# A minibinder on the helices and loops of ShcV

The surface this binder covers runs along one helix of ShcV, a type III chaperone from Pseudomonadota, and spills onto a neighbouring loop and strand. It mixes aromatic rings, amides and arginines. Our 72-residue minibinder meets it mainly with a beta hairpin and its own first helix.

Here is the target: MRAHELTRQLLREYSRHTSKPSVELNEQGAAVVTVDPDVTITLYLGEQADSLLFLADIIALTPSPRDDAMIRALLMHSFPGYRTRGGALLINEASNSLVFSYERKLNELTPVTLENVIGNLSQVVLYFRRKATELRLG

Here is the starting binder: GSLSIPINVDGETYYNYFDSDEPSEQELEDFARMLVEMKPDLTDEEINKIASKLSDEDKKKLIELYKKYKGQ

Predicted starting complex, target first:
């Protein structure tokens, strides 16, 4: 409950700071932020209530050898890169999509820091989307 | 953010944002990881040019982190 209120306060300040329309946690503890040019980042308050998880879609997957090869290439390219605290490329089985995941301790976030985390994540996501598309077509 | 740094990758530009011109160690670590991912063959001189807006101390730390993450 305190972490939920701290997160609500953080998102309220973030919305005001960036002049974005209201960014609010829903009843599942998730909020959605869209940043230009078209990156949607979903923020989740972690089950331990001490971290904020940032998730963004890279690309929808098909059951094909081409997409299997693309996934392998992205993982090989990213080694040893984004592990644990730096973020990760994951497969969301429910949506059958490649996603980028990043985690930050709630007590490390201010409205300014959150804006920069979201901005930096959007740049990493745009980069991975480009790489995924190139590898799929390639 | 208060400071943006452009990174050019094959004709596309990506940006890294810092809270201020005095980035935290975590911000430098995240930037180093982004650089390794996007441009894995940078020399020290190239990193210094990309990060020219940072202090000499922070550029040195960035180069150390870049080499650390590249070697993992």
């Amino acid at each position: 409950m305190r972490a939920h209120e701290l997160t609500r306060q953080l998102l309220r300040e973030y919305s005001r700071h960036t002049s974005k329309p209201s960014v609010e946690l829903n009843e599942q503890g998730a909020a959605v932020v869209t940043v230009d040019p078209d990156v949607t980042i979903t923020l989740y308050l972690g089950e331990q209530a001490d971290s904020l998880l940032f998730l963004a879609d890279i690309i929808a997957l098909t059951p094909s050898p081409r997409d299997d090869a693309m996934i392998r290439a992205l993982l090989m390219h990213s080694f040893p890169g984004y592990r644990t605290r730096g973020g990760a490329l994951l497969i969301n089985e429910a949506s059958n999509s490649l996603v980028f995941s990043y985690e930050r301790k709630l007590n490390e976030l201010t409205p300014v820091t959150l804006e920069n985390v979201i901005g930096n994540l959007s740049q990493v996501v745009l980069y991975f989307r480009r790489k995924a598309t190139e590898l799929r077509l390639g | 953010g208060s400071l943006s740094i452009p990174i050019n990758v094959d004709g596309e530009t990506y940006y890294n944002y810092f809270d201020s011109d005095e980035p935290s160690e975590q911000e430098l670590e995240d930037f180093a990881r982004m650089l390794v991912e996007m441009k894995p063959d940078l020399t020290d001189e190239e990193i210094n040019k990309i990060a020219s807006k940072l202090s000499d101390e922070d550029k040195k730390k960035l180069i150390e982190l870049y080499k650390k993450y590249k070697g993992q």

Every structure and every verdict on binding here comes from prediction, and none from measurement. Each mutant is built on the best design so far, the parent, and compared with it.

## 1. Tyr15 to Phe, Phe18 to Leu

If we change Tyr15 to Phe and Phe18 to Leu, predicted binding falls sharply. Both sit on the binder's second strand, where Tyr15 rests against target Gln123 and hydrogen-bonds to it through the backbone, while Phe18 only grazes target Asn116. The mutant has no reliable placement on the target, and we cannot tell whether the lost hydroxyl or the lost ring matters more.

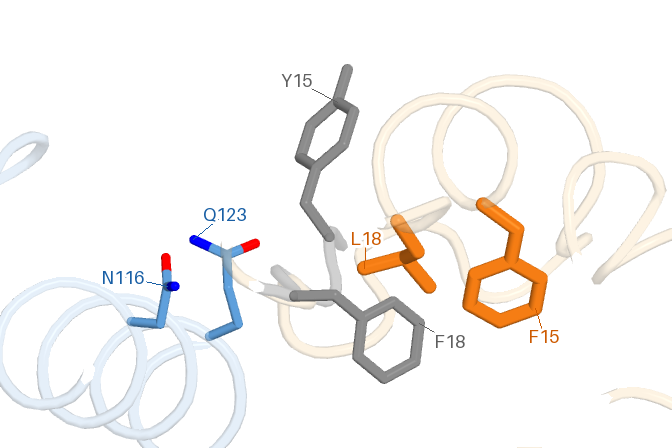
Tyr15 to Phe and Phe18 to Leu on the parent's pose near target Asn116 and Gln123, with old side chains gray, new ones orange and target residues blue. These views use one predicted model apiece and draw its polar contacts as dashes; the text goes by what most predictions agree on, which may be fewer bonds.

## 2. Asn16 to Met

Predicted binding by the Asn16 to Met mutant trails the parent's badly. Asn16, on the same strand, just brushes target Asn120, and with the flexible methionine no dependable complex emerges. So faint a contact does not explain so large a loss.

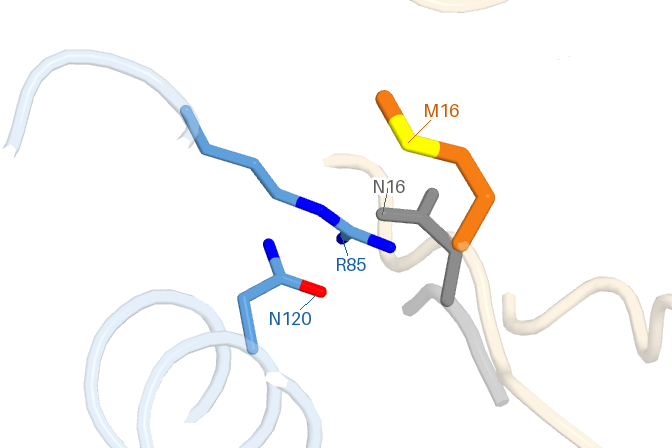
Asn16 to Met, with target Arg85 and Asn120.

## 3. Tyr14 to Lys

Think of Tyr14 to Lys as a major downgrade to predicted binding. In the parent, this second-strand ring lies against target Leu126 and Tyr127. The mutant finds no convincing pose, plausibly because a charged, flexible chain covers that hydrophobic patch poorly.

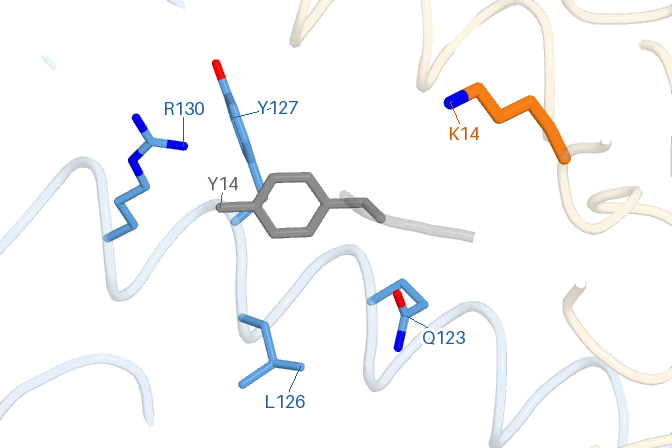
Tyr14 to Lys on the parent's pose, with target Gln123, Leu126, Tyr127 and Arg130.

## 4. Arg33 to Leu, Met34 to Ile

If we change Arg33 to Leu and Met34 to Ile in the binder's first helix, predicted binding goes up. Arg33 lies against target Tyr82 and Gly86, whereas Leu33 leans on target Arg85. Met34 reaches target Asn120 and Val124, and Ile34 keeps only the valine. Removing a positive charge near an arginine may help, as may a more compact hydrophobic group, but we cannot separate the two. Both edits go into the new parent.

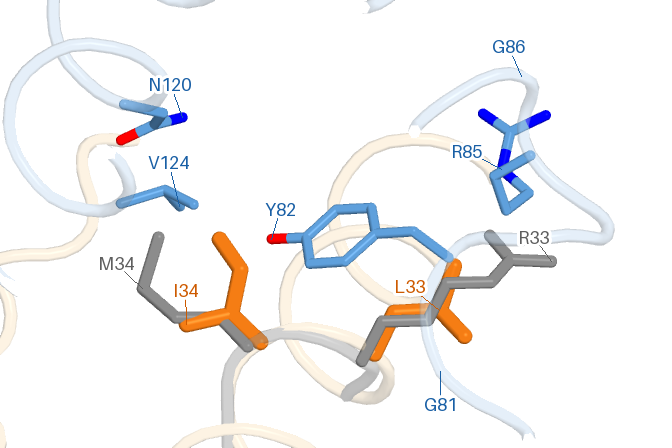
Arg33 to Leu and Met34 to Ile, with target Tyr82, Arg85, Gly86, Asn120 and Val124.

## 5. Asp19 to Leu

The Asp19 to Leu mutant is predicted to bind far more weakly than the parent. Asp19, in the loop after the hairpin, touches target Val112 and hydrogen-bonds to target Asn116. Leucine cannot make that side-chain bond and hardly reaches the asparagine.

The binder shifts. Its Ser2 now bonds to target Asn116 and its Phe18 settles against target Asn116 and Gly119, but its Val9, Asp10 and Glu12 all let go of target Arg130. The aspartate seems to hold the whole hairpin in position.

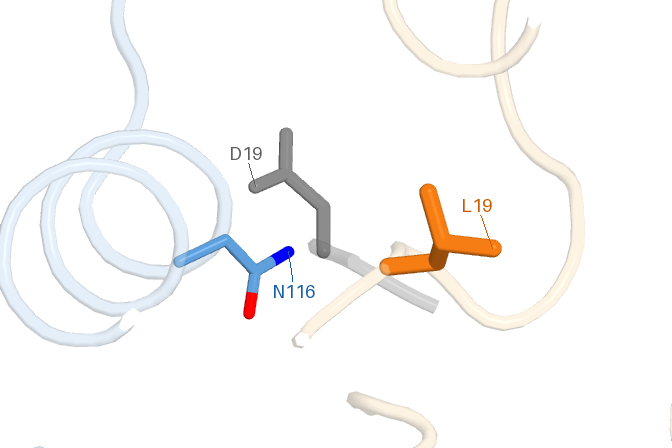
Asp19 to Leu near target Asn116, with the parent laid onto the mutant's pose.

## 6. Tyr15 to Trp, Phe18 to Tyr

Count Tyr15 to Trp with Phe18 to Tyr as a large step down in predicted binding. The parent's contacts with target Gln123 and, faintly, Asn116 give way to an uncertain pose. Both side chains grow here and both shrank in the first mutant, so at least one site may need a close fit.

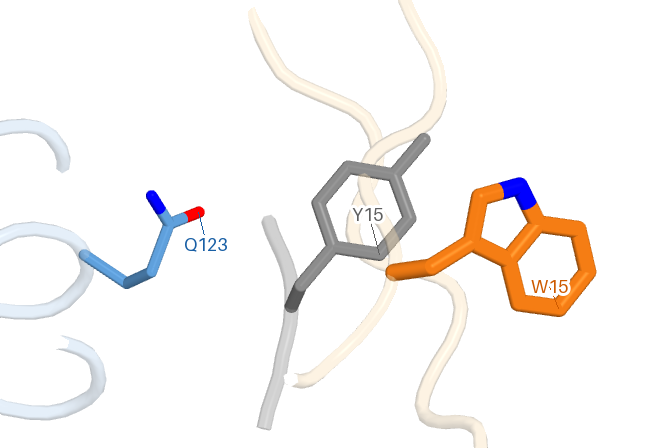
Tyr15 to Trp on the parent's pose, with target Gln123.

## 7. Gln26 to Ser, Tyr69 to Lys

If we change Gln26 to Ser and Tyr69 to Lys, predicted binding stays about level. In the first helix, Gln26 rests on target Arg104, while the serine hydrogen-bonds to target Arg85. In the third helix, Tyr69 skims target Pro80 and Thr84, and the lysine makes no lasting contact. This looks like an even exchange at the rim, and the parent stays.

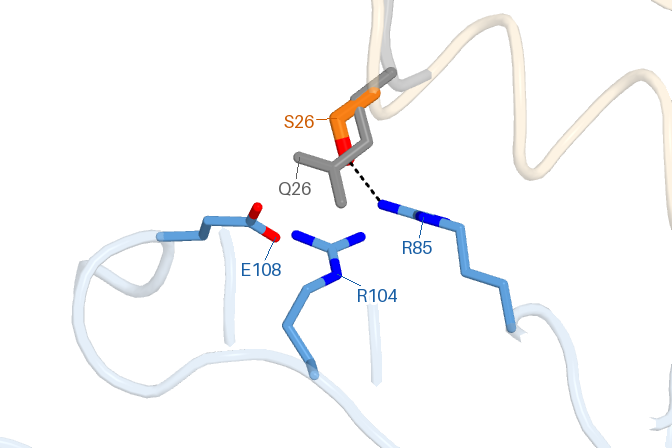
Gln26 to Ser, with target Arg85, Arg104 and Glu108.

## 8. Val9 to Tyr, Gln72 to Leu

Predicted binding by the mutant with Val9 to Tyr and Gln72 to Leu falls far short of the parent's. Val9, on the first strand, makes a backbone hydrogen bond to target Arg130; the tyrosine lies against target Tyr127 instead. The binder's last residue, previously free of the target, now touches target Pro80.

Binder Asp10 gains a salt bridge to target Arg130 but comes close to the like charge of target Glu134, and binder Glu37 loses its hydrogen bond to target Ser78. Those costs may outweigh the added packing.

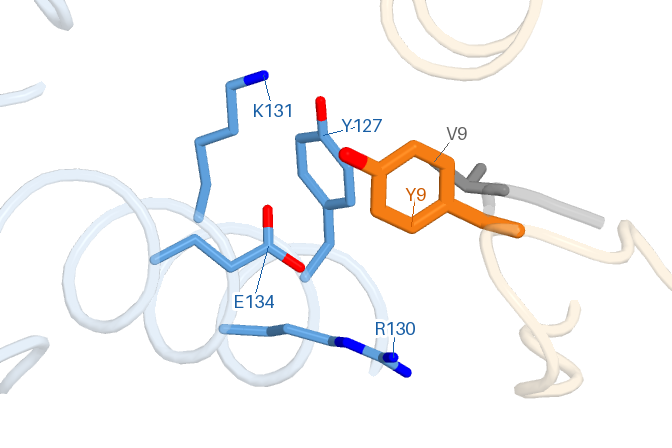
Val9 to Tyr, with target Tyr127, Arg130, Lys131 and Glu134.

## 9. Glu27 to Pro

Think of Glu27 to Pro as a severe setback for predicted binding. Glu27 has no steady partner on the target, yet the mutant cannot be placed with confidence. Proline lacks a backbone amide hydrogen and may distort the first helix, which carries much of the interface.

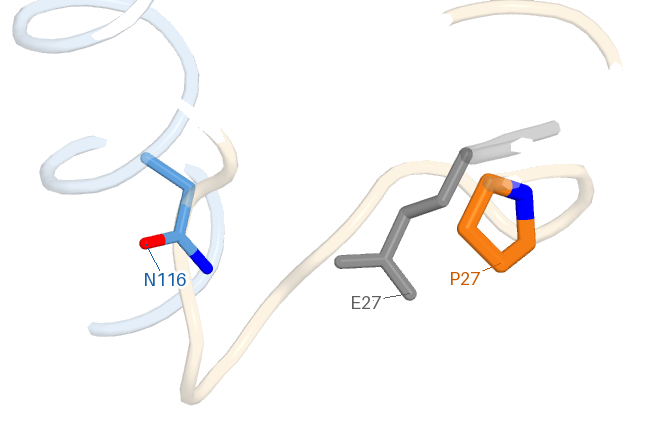
Glu27 to Pro on the parent's pose, with target Asn116.

## 10. Val9 to Ala, Ile34 to Phe

If we change Val9 to Ala and Ile34 to Phe, predicted binding drops steeply. The parent uses these positions for the backbone bond to target Arg130 and for packing against target Val124, and the mutant has no trustworthy pose. Alanine might weaken the strand, or phenylalanine might crowd the valine.

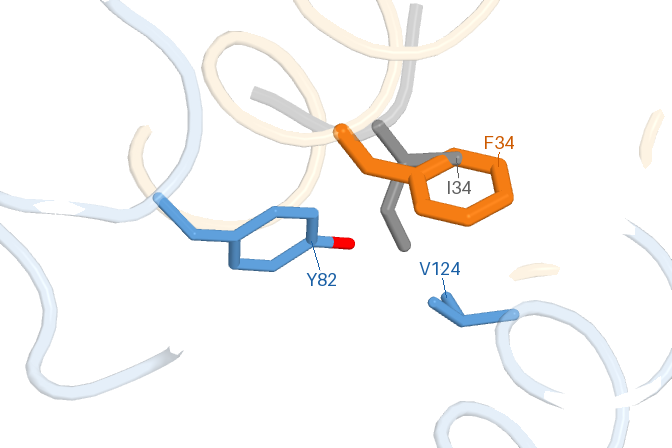
Ile34 to Phe on the parent's pose, with target Tyr82 and Val124.

## 11. Asp30 to Glu, Glu37 to Leu

Predicted binding by the mutant with Asp30 to Glu and Glu37 to Leu surpasses the parent's. Both lie in the first helix. Asp30 forms a salt bridge with target Arg104, while the longer glutamate lies against target Tyr102 and hydrogen-bonds to it.

Glu37 sits among target Ser78, Tyr82, Tyr127 and Phe128. Leucine gives up the hydrogen bond to the serine and the contact with Tyr82, but keeps the other packing and the backbone bond to Tyr127, and adds one to target His77. An aromatic pocket probably suits it better than a charge, though either edit could supply the gain. We carry both forward.

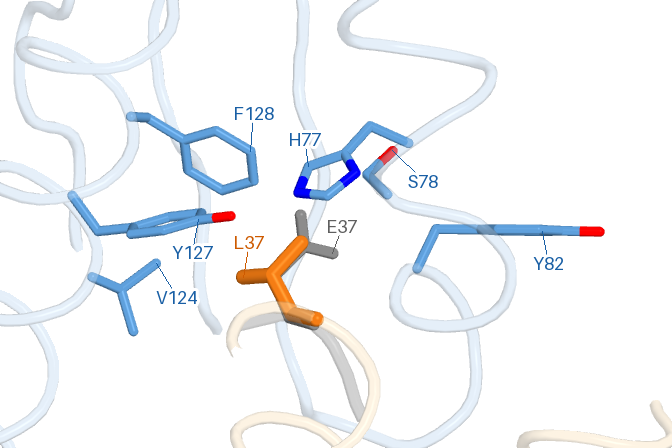
Glu37 to Leu, with target His77, Ser78, Tyr82, Val124, Tyr127 and Phe128.

## 12. Glu12 to Arg, Tyr14 to Lys

Take Glu12 to Arg with Tyr14 to Lys as a heavy loss of predicted binding. In the parent's second strand, Glu12 rests on target Arg130 and Tyr14 covers target Leu126 and Tyr127. No credible pose remains. Two positive side chains near an arginine could be repelled, but the lysine alone was enough for such a loss earlier.

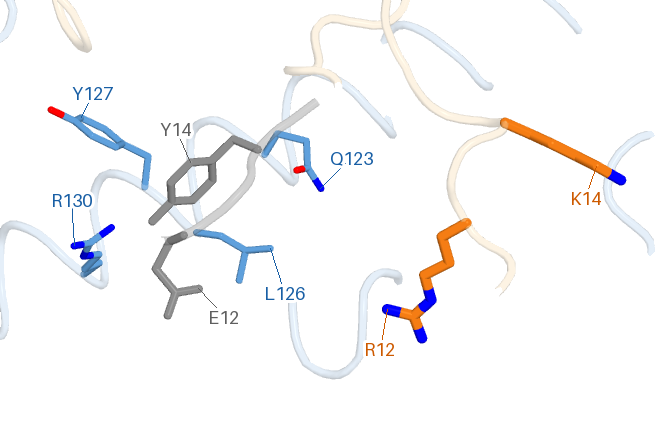
Glu12 to Arg and Tyr14 to Lys on the parent's pose, with target Gln123, Leu126, Tyr127 and Arg130.

## 13. Val9 to Gln, Leu37 to Met

If we change Val9 to Gln and Leu37 to Met, predicted binding goes far down. Val9 normally bonds to target Arg130, and Leu37 nestles by target Ser78, Tyr127 and Phe128; now the binder's placement is unresolved. Every replacement of Val9 so far accompanies a large loss, which casts suspicion on that site, but each comes with a second edit.

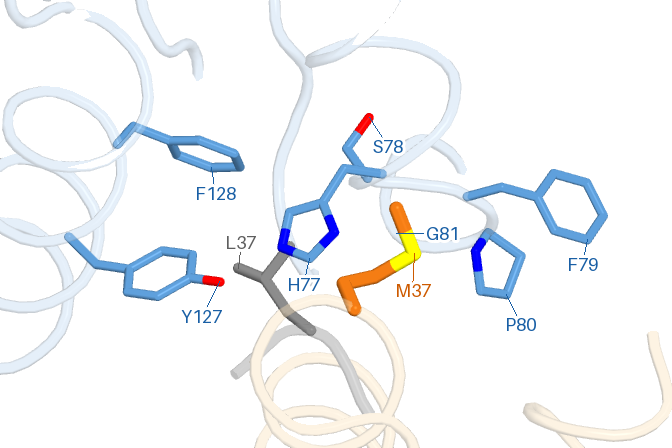
Leu37 to Met on the parent's pose, with target His77, Ser78, Tyr127 and Phe128.

## 14. Tyr17 to Ile, Glu30 to Gln

The mutant with Tyr17 to Ile and Glu30 to Gln lags far behind the parent in predicted binding. Tyr17, on the second strand, spreads over target Asn116, Gly119 and Asn120, with a backbone bond to the last, and Glu30 engages target Tyr102. The mutant does not dock convincingly. Isoleucine may cover the flat spot at the glycine poorly, or the neutral amide may be a weaker partner for the tyrosine.

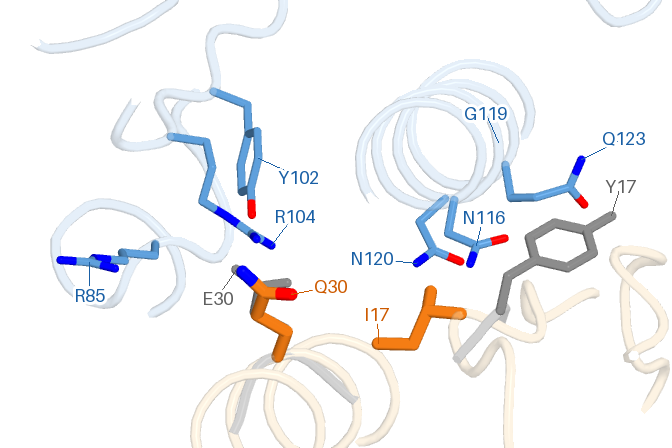
Tyr17 to Ile and Glu30 to Gln on the parent's pose, with target Tyr102, Asn116, Gly119 and Asn120.

## 15. Glu12 to Asp, Gln26 to Tyr

Think of Glu12 to Asp with Gln26 to Tyr as roughly neutral for predicted binding. The aspartate keeps the contact with target Arg130 and adds a salt bridge. Gln26 lies against target Arg85 and Arg104, and the tyrosine trades the latter for packing and a hydrogen bond with target Glu108.

Meanwhile, binder Glu30 gains a bond to target Asn120 but stops packing against target Tyr102, and binder Asp19 loses a bond to target Thr113. Gains and losses seem to cancel, and we keep the parent.

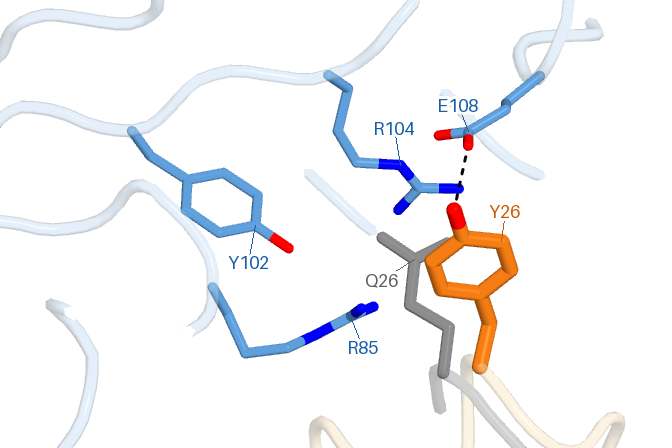
Gln26 to Tyr, with target Arg85, Tyr102, Arg104 and Glu108.

## 16. Asn16 to Tyr

If we change Asn16 to Tyr, predicted binding rises. Where the asparagine only brushes target Asn120, the ring lies against it. Binder Glu29 also comes to rest on target Thr84, while binder Asp19 loses its bond to target Thr113. Since methionine fared so poorly here, in an earlier parent, the benefit probably comes from a flat, rigid ring more than from size. This mutant becomes the parent.

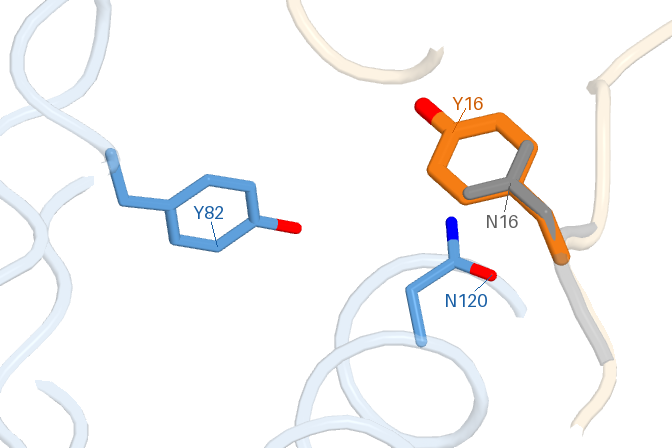
Asn16 to Tyr, with target Tyr82 and Asn120.

## 17. Tyr14 to Glu

Predicted binding by the Tyr14 to Glu mutant sits far below the parent's. With the ring gone from target Leu126 and Tyr127, no reliable pose is found. Both charges now fare badly here, which points to the lost hydrophobic cover as the likely cause.

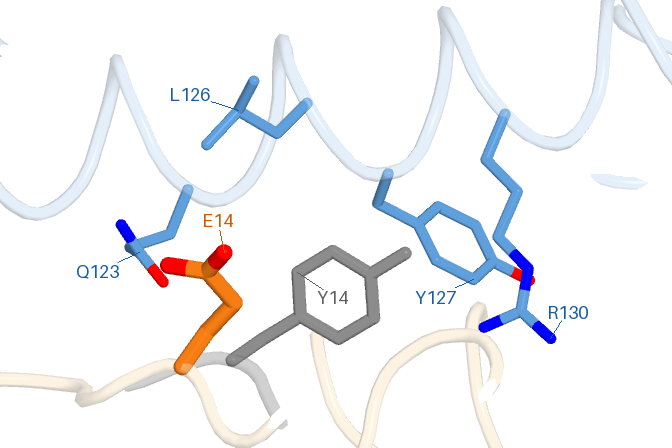
Tyr14 to Glu on the parent's pose, with target Gln123, Leu126, Tyr127 and Arg130.

## What ShcV wants from a binder

The best design is the sixteenth mutant, which carries Asn16 to Tyr, Asp30 to Glu, Arg33 to Leu, Met34 to Ile and Glu37 to Leu. It is predicted to bind far better than the starting binder, with a confidently modelled interface.

Here is its sequence: GSLSIPINVDGETYYYYFDSDEPSEQELEEFALILVLMKPDLTDEEINKIASKLSDEDKKKLIELYKKYKGQ

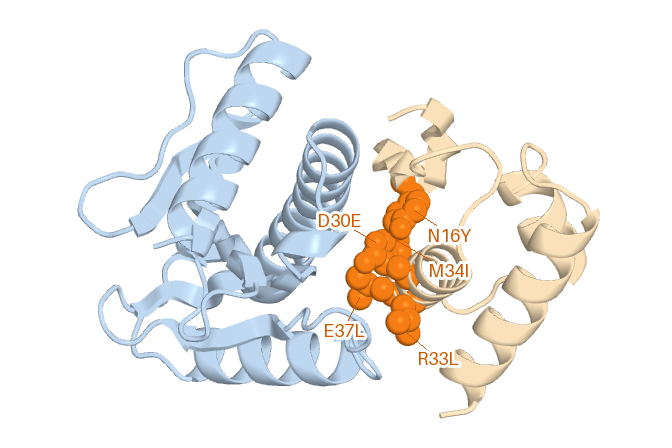
The final complex, with the target pale blue, the binder pale orange and the side chains that differ from the start as orange spheres.

Along the hairpin, the predictions favor aromatic rings laid against the target helix: binder Tyr14 on Leu126 and Tyr127, and binder Tyr16 on Asn120. Binder Tyr15 and Tyr17 also look worth keeping, though neither was changed alone. At one end, binder Asp19 supplies a hydrogen bond to target Asn116. At the other, the backbone of binder Val9 and Asp10 holds target Arg130, with an acid at position 12 alongside.

On the binder's first helix, they favor aliphatic side chains, with Leu33 ending up on target Pro80, Ile34 on target Tyr82 and Val124, and Leu37 by target Tyr127 and Phe128. Binder Glu30 bonds to target Tyr82 and Tyr102. These four arrived in pairs, so their individual shares are unknown. Binder positions 26 and 69 appear more forgiving.

The predictions argue against a charge at binder position 14, methionine at 16, leucine at 19 and proline at 27, and, less certainly, against replacing Val9.